Side-chain replacements in a minibinder against CO dehydrogenase/acetyl-CoA synthase subunit epsilon

The target was subunit epsilon of a bacterial CO dehydrogenase/acetyl-CoA synthase complex.

Target sequence: MATETMTHPYYKVNILTGTKAARIITEPAEAAKIIDKAKTPLYVFGPEVIATPVGDKLLINYALEIAKSRDIPICATAHVKRKMLELGEAPDSVYDIIEIVHFLKNKNWTGVRGEGQHDLVLFTGVRCDLAERGLATLKHFAPHLKTFAICRRSHPNADYALPIIAKADRWQEYLAALVSSLDTVTPAA

Starting binder sequence: SYEDEYASYYPTPASRQRLKALQLRTINRLIAELLEMGDKSPATQQVLKELYEARKEARENLLSYKEVMKLMDKLDELIEDLNDNN

Predicted structure:
Amino acid sequence: MATETMTHPYYKVNILTGTKAARIITEPAEAAKIIDKAKTPLYVFGPEVIATPVGDKLLINYALEIAKSRDIPICATAHVKRKMLELGEAPDSVYDIIEIVHFLKNKNWTGVRGEGQHDLVLFTGVRCDLAERGLATLKHFAPHLKTFAICRRSHPNADYALPIIAKADRWQEYLAALVSSLDTVTPAA
Amino acid sequence: SYEDEYASYYPTPASRQRLKALQLRTINRLIAELLEMGDKSPATQQVLKELYEARKEARENLLSYKEVMKLMDKLDELIEDLNDNN
Repeated sequence: MATETMTHPYYKVNILTGTKAARIITEPAEAAKIIDKAKTPLYVFGPEVIATPVGDKLLINYALEIAKSRDIPICATAHVKRKMLELGEAPDSVYDIIEIVHFLKNKNWTGVRGEGQHDLVLFTGVRCDLAERGLATLKHFAPHLKTFAICRRSHPNADYALPIIAKADRWQEYLAALVSSLDTVTPAA
Repeated sequence: SYEDEYASYYPTPASRQRLKALQLRTINRLIAELLEMGDKSPATQQVLKELYEARKEARENLLSYKEVMKLMDKLDELIEDLNDNN
């Protein structure tokens, strides 16, 4: 029996892995609510955040706005850290995907800021093959947290993921609407 | 350097052979899914042609991550277009 482990961008192809499919969050406002509900979120930036244009910005610019909206700690690779410093930002930790997954699996880990183990982990810009392996590991071994893949590609091994968004303007629109939704969830005067 | 994009995560010949097998299984599954959809448009036929060509290459050599992602980008765009127009 062939073992299927690779996720597909198709709506019909994730039923054979034995892994529960991600909940697809088609509305940016719903994504904002999921993020807003987290008590101890973490945002993992993969290397593609500094290599991916989104309109006249880079993907990292949107990811930073999302993180800032709720003071979400950032875990980045060393290369991403260097770009963040050029933008006047600093990550809270510097780990690659394998390293951060090891910490996240340990329910007794105290978090990147000492706030306790994270309850929601966002991922953007991680290579698809590495992301799916890390997400699968967390789904099986880290029941204390949920994952949210904020990526335009299919990520069935996440707990929450986005629909396939292939067109560049639609990707920009989703990200802008997500940021806007997080900005409008301010306390009433 | 000669360290390629797979070297850190697939360092042995055995792990690369397993990745090659995974690439072939995935390409075959994608071809089957597109054929099951039944769309006969020129755009769909072009993506099928590229999948068949990628499969031929993957039987001999491991496809690079860049090659795989370019193919997946074309496939994702096709699926999004089909959803918009059908």

All structures and binding effects described here were computed, and experiments might show otherwise.

The first design carried Y65W+E77Q in helix 4. Binder Y65 had rested against target R127 and hydrogen-bonded to the C128 backbone, while E77 only grazed target A166. Next to the starting binder, the variant was predicted to bind worse, and it was set aside. It could not be placed reliably on the target. Loss of the tyrosine hydroxyl may have mattered, but the replacements were not tested separately.

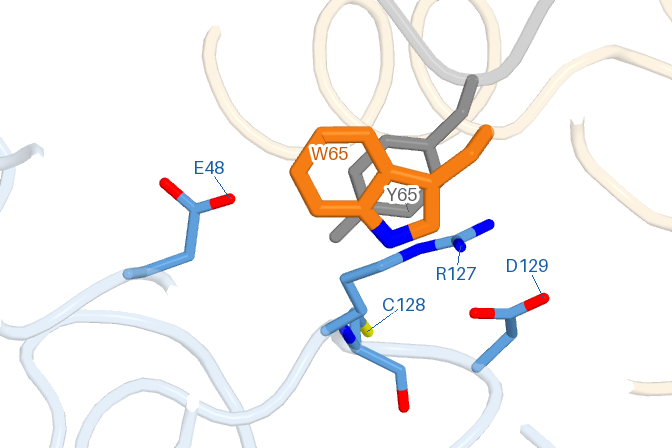
Y65W near target E48, R127, C128 and D129, with the old side chain gray, the new one orange and target residues blue. Throughout, dashed lines are the polar contacts of just the one model drawn; the text goes by what most predictions agree on, which may be fewer bonds.

L30M changed a helix 2 leucine that had no consistent contact with the target. Predicted binding improved, and this design became the baseline, the best so far, on which subsequent replacements were made. The binder shifted, and M30 packed against target Y10. The longer, flexible methionine probably reached an aromatic ring that leucine could not.

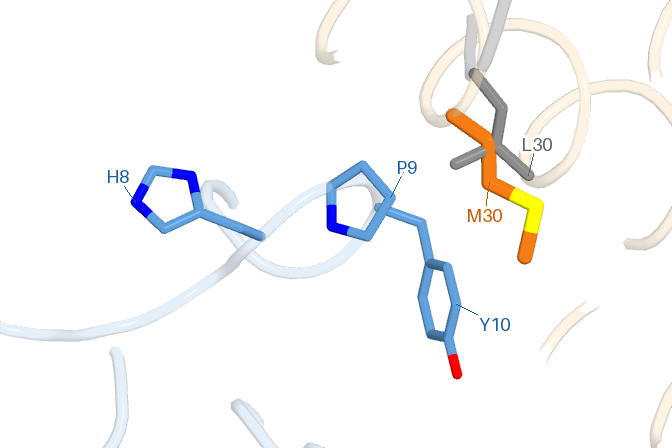
L30M beside target H8, P9 and Y10.

L22W+E33A also altered helix 2, where L22 had brushed target I15 and E33 had formed a salt bridge with target K12. The predictions pointed to a large gain in affinity, and both replacements entered the baseline. W22 lay against target C128, D129 and E132 and hydrogen-bonded to E132, while A33 packed against target P9 and Y10. Binder Y6, Y9 and R25 gained contacts with target R127, D96 and E132, respectively. A broad indole and a compact alanine plausibly allowed a closer fit, although their shares of the gain were unresolved.

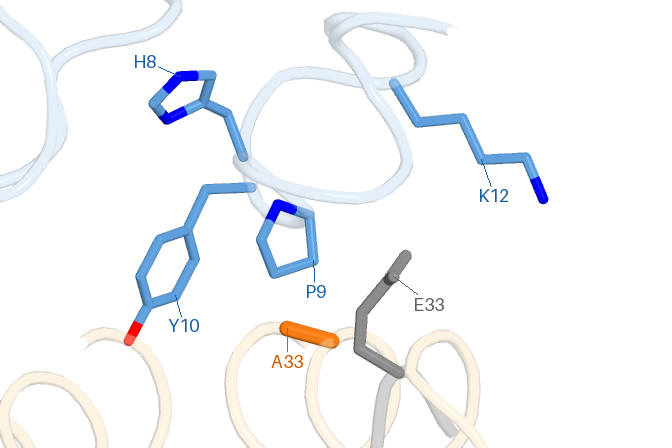
E33A beside target P9, Y10 and K12.

E5Q removed the charge from a helix 1 glutamate that hydrogen-bonded to target H79. Computed affinity turned out essentially unchanged, and E5 was kept. Q5 only skimmed target R127, suggesting that neither the charge nor the hydrogen bond contributed much.

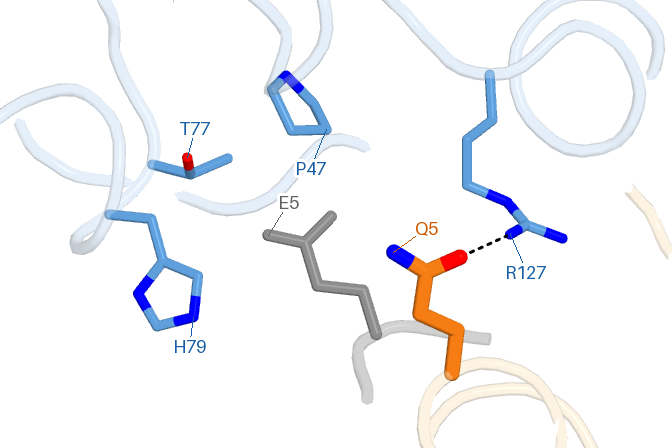
E5Q among target P47, T77, H79 and R127.

W22Q replaced the tryptophan that covered target C128, D129 and E132. All told, the variant was expected to bind more weakly, so W22 stayed. Glutamine still hydrogen-bonded to target E132, and also to the D129 backbone, but binder R25 and R29 lost their salt bridges to E132 and Y6 left target R127. Polar contacts apparently could not substitute for the large ring, which may also have positioned its neighbors.

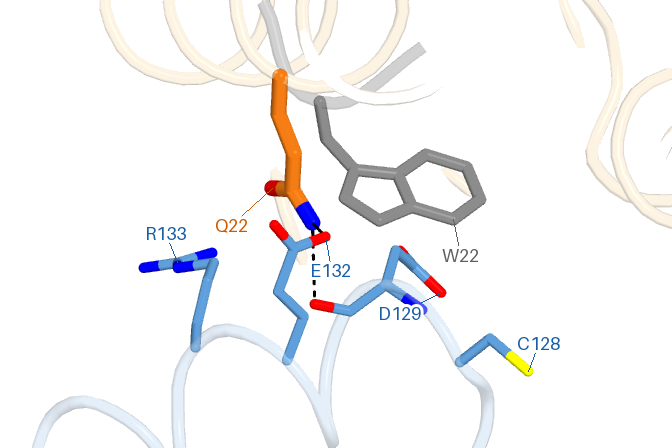
W22Q beside target C128, D129, E132 and R133.

L75I moved the branch point of a helix 4 side chain that packed against target Y10. Modelled binding was largely unaffected, and the baseline stood. Isoleucine made only slight contact with that ring, while binder A32 gained packing against target V13, perhaps in compensation.

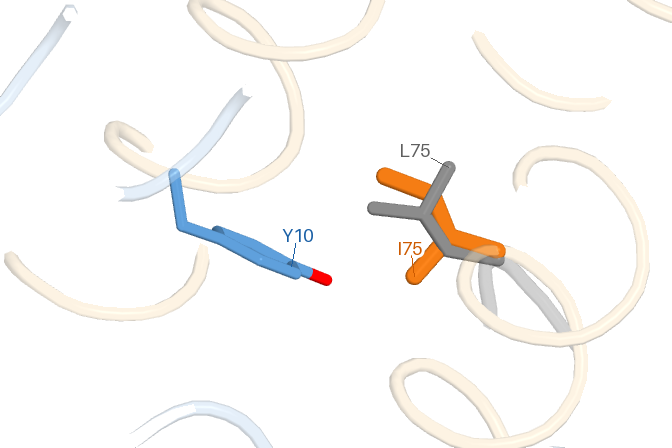
L75I next to target Y10.

Y2W+I79R combined replacements in helices 1 and 4, where Y2 had touched target P47 and I79 had touched target Y10. Next to the baseline, the variant was predicted to bind about equally well, and it was not retained. W2 settled against target R127, while R79 only grazed target H8, Y10 and I164. Binder Y9 gained a backbone hydrogen bond to target R133, but W22, R25 and R29 lost their polar links to target E132. Gains and losses may have cancelled.

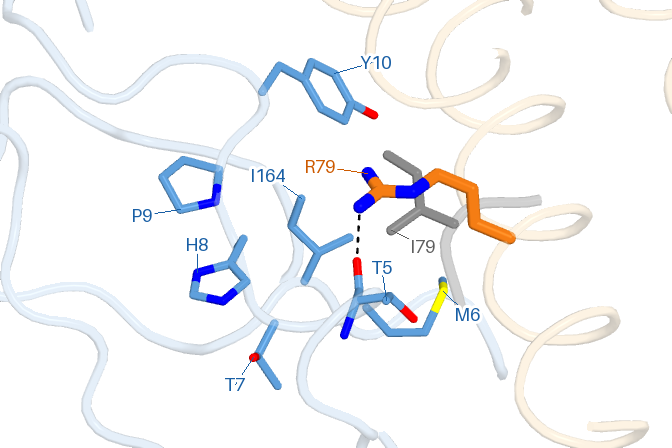
I79R near target M6, H8, Y10 and I164.

N83T altered a residue near the end of helix 4 that lightly touched target M6 and T7. In terms of predicted binding, the design was unchanged, and N83 remained. Threonine made similarly faint contact with target A2, consistent with a peripheral site that accepted either small polar residue.

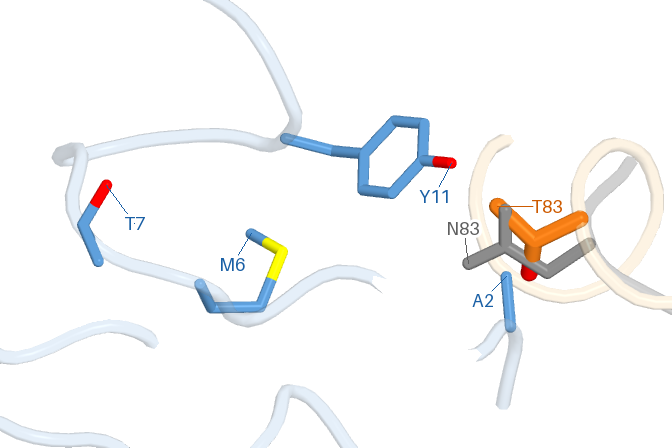
N83T near target A2, M6, T7 and Y11.

E36F placed an aromatic ring in helix 2, where glutamate had just reached target K12. The predictions suggested no real difference, and the replacement was dropped. F36 packed against target T5, but this contact near the target's N-terminus probably buried too little surface to matter.

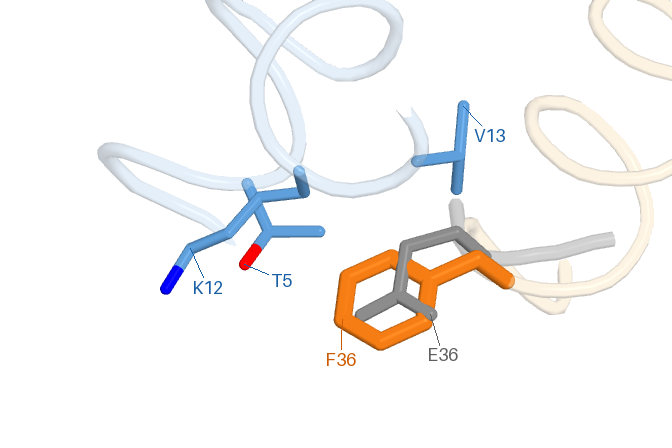
E36F near target T5, K12 and V13.

D73Q neutralized a helix 4 aspartate that formed salt bridges with target R152 and R153. Computed affinity came out about the same, and D73 was kept. Glutamine hydrogen-bonded to target R153 and the A166 backbone. Binder D76 gained a salt bridge to R153, while E80 lost its bridge to target K167. The polar network seemed able to rearrange around a neutral side chain.

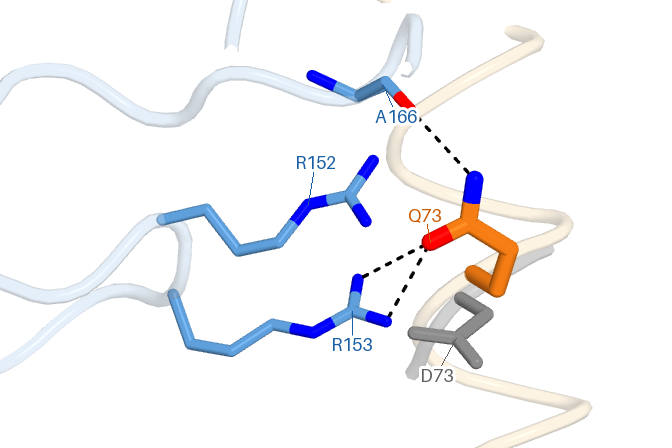
D73Q beside target R152, R153 and A166.

D73Y put tyrosine in place of the same aspartate facing target R152 and R153. Overall, the variant was predicted to bind far more weakly, and it was discarded. Y73 found no lasting partner, and binder Y6 lost contact with target R127, although D76 again paired with target R153. Since glutamine had been tolerated, the likely cause was a bulky ring unable to join the polar network, more than the missing charge.

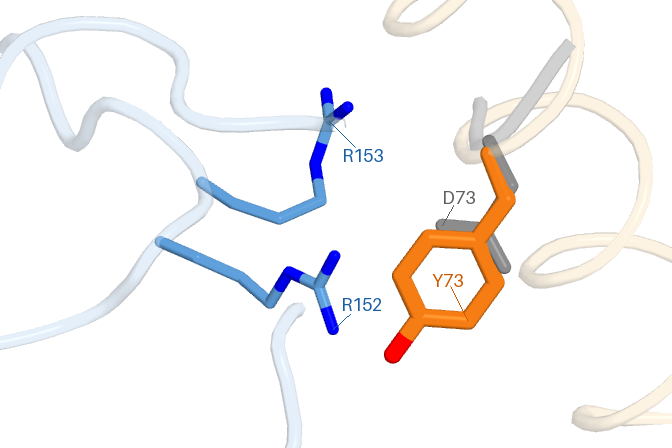
D73Y beside target R152 and R153.

Y10F removed the hydroxyl from the binder's own Y10, a loop residue that touched and hydrogen-bonded to target D129. Modelled binding was scarcely affected, and tyrosine was retained. F10 had no stable target contact, and binder Y6, Y9 and W22 lost some packing, while A32 met target V13. The contacts did not readily explain why so little changed.

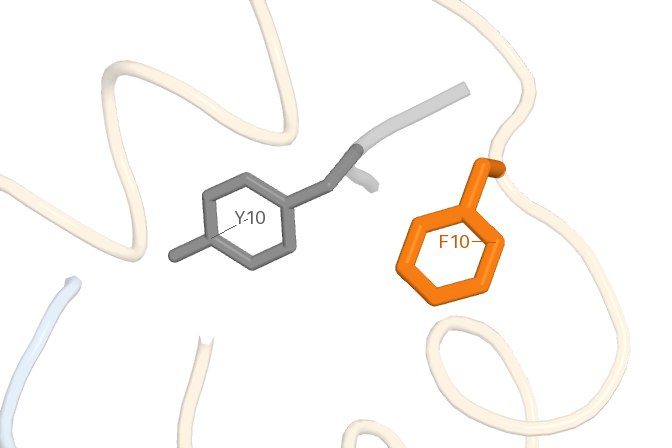
Y10F, with the old binder laid onto the new pose and no target residue close enough to draw.

E5K+A33E reversed the charge of the residue bonded to target H79 and restored glutamate where alanine had packed against target P9 and Y10. Relative to the baseline, the variant was expected to bind worse, and neither replacement was kept. K5 only grazed target R127, and E33 had no steady partner. Binder Y9 lost its packing against target D96 and I98, as did M72 against target R153. Repulsion between lysine and arginine, loss of the alanine's close fit, or both could have been responsible.

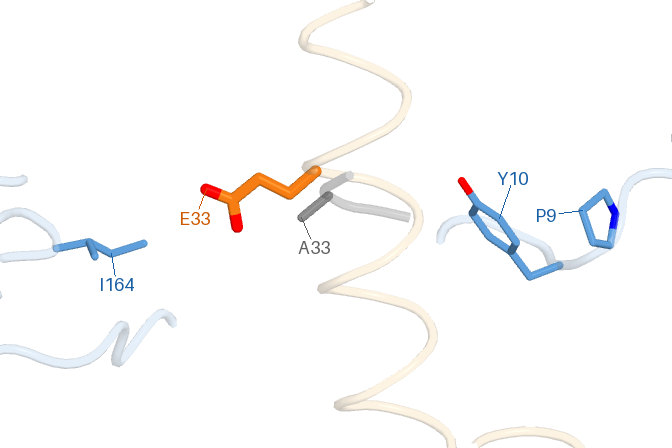
A33E near target P9, Y10 and I164.

Y6A truncated a helix 1 tyrosine that lay against target R127. Predicted binding was essentially unchanged, and the baseline kept Y6. Alanine still packed against R127, so the helix probably sat close enough to make the ring dispensable.

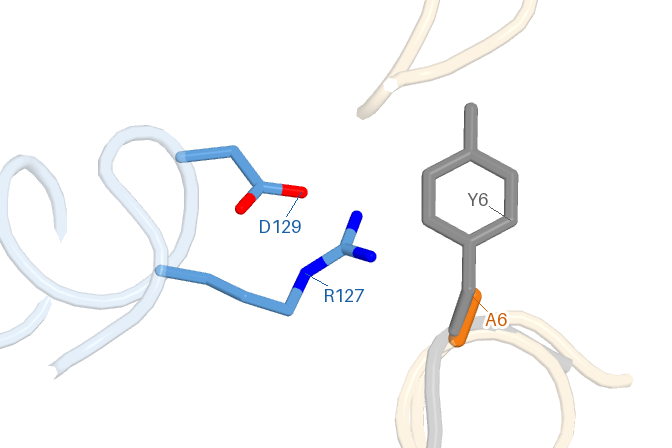
Y6A beside target R127 and D129.

E80G removed a helix 4 side chain that hydrogen-bonded to the backbone of target A166 and K167 and formed salt bridges with K167 and R170. The predictions indicated a large loss in affinity, and E80 stayed. Glycine hardly reached K167, the binder shifted, and its Y9 and D84 lost contacts with target D96 and K167, respectively. The carboxylate had probably anchored the binder to this basic patch, and glycine may also have destabilized the helix.

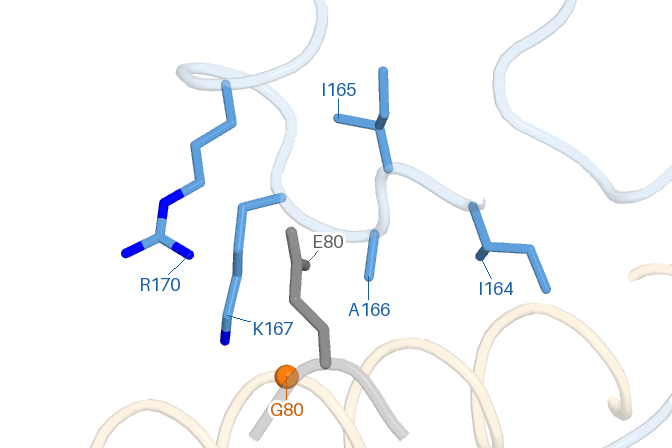
E80G beside target I164, A166, K167 and R170.

D76K reversed the charge of a helix 4 residue packed against target I164. Computed affinity turned out far lower, and the design was rejected. No dependable pose emerged from which to read new contacts. A plausible explanation was that the longer, positive lysine was repelled by nearby target R152, R153 and K167.

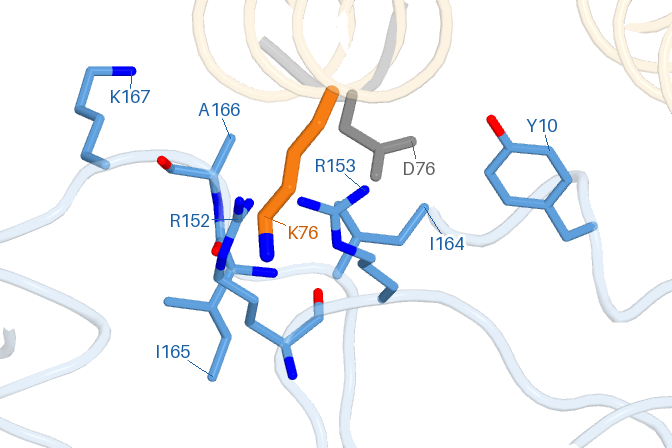
D76K, with the variant laid onto the earlier design's pose, near target R152, R153, I164 and K167.

L82Y enlarged a leucine late in helix 4 that had made no sustained target contact. On balance, the variant was predicted to bind more strongly, and it became the baseline. Y82 packed against target M6, although binder W22 lost its packing against target E132 and D84 its salt bridge to target K167. The ring's longer reach probably supplied a favorable contact with methionine that outweighed these losses.

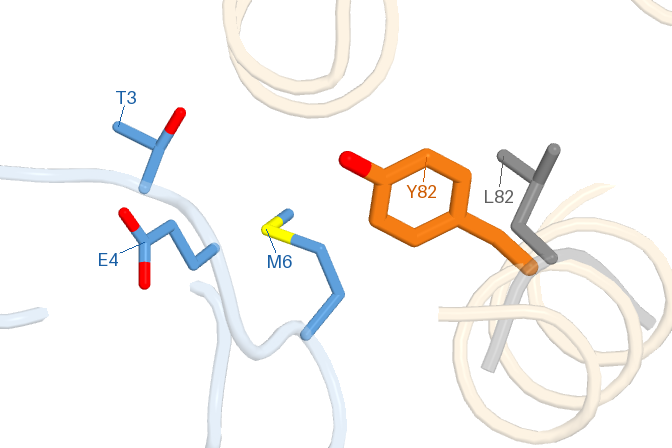
L82Y beside target T3, E4 and M6.

N83L made the adjacent residue, which had brushed target M6, hydrophobic. Modelled binding suffered, and asparagine was kept. L83 found no regular partner, and binder I79 lost its packing against target I164. Given that threonine had been tolerated in an earlier baseline, this edge position may have suited small polar side chains.

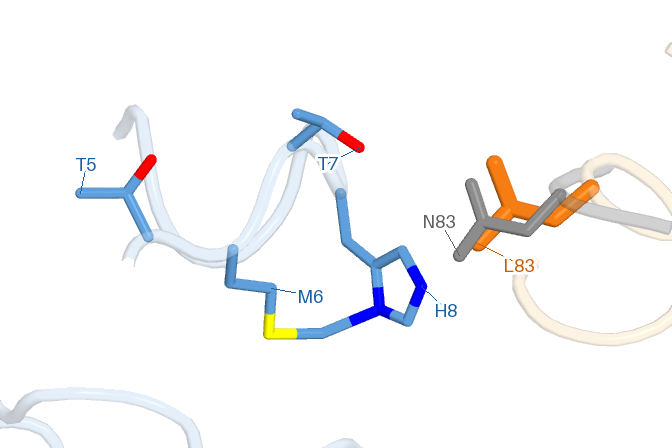
N83L near target T5, M6, T7 and H8.

The best design overall carried L22W+L30M+E33A+L82Y. It was predicted to bind far better than the starting binder, and its interface was modelled with confidence.

Final binder sequence: SYEDEYASYYPTPASRQRLKAWQLRTINRMIAALLEMGDKSPATQQVLKELYEARKEARENLLSYKEVMKLMDKLDELIEDYNDNN

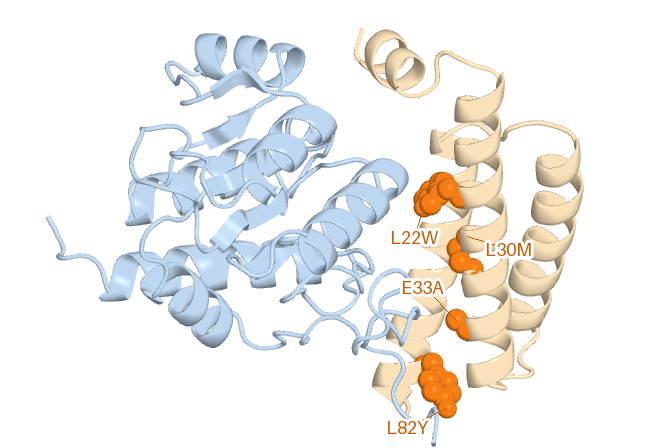
The final complex, with the target pale blue, the binder pale orange and side chains that differ from the start as orange spheres.

Taken together, the predictions favored an acidic face on binder helix 4 opposite target R152, R153, K167 and R170, with glutamate at position 80, aspartate at 76, and aspartate or a hydrogen-bonding glutamine at 73. On helix 2, they favored tryptophan at 22 against target C128, D129 and E132, with binder R25 and R29 paired to E132. The target's N-terminal loop appeared to suit nonpolar packing, with methionine at binder position 30 against target Y10 and tyrosine at 82 against target M6. Alanine at 33 and tyrosine at 65 belonged to the preferred design, but neither was tested alone. Binder Y9 covered target I98 and L130 and was never varied.

The predictions most strongly disfavored glycine at binder position 80, lysine at 76 and tyrosine at 73, and less severely glutamine at 22 and leucine at 83. The single replacements tried at 5, 6, 10, 36 and 75 made little difference, so a visible contact did not by itself mark a position as important to predicted binding.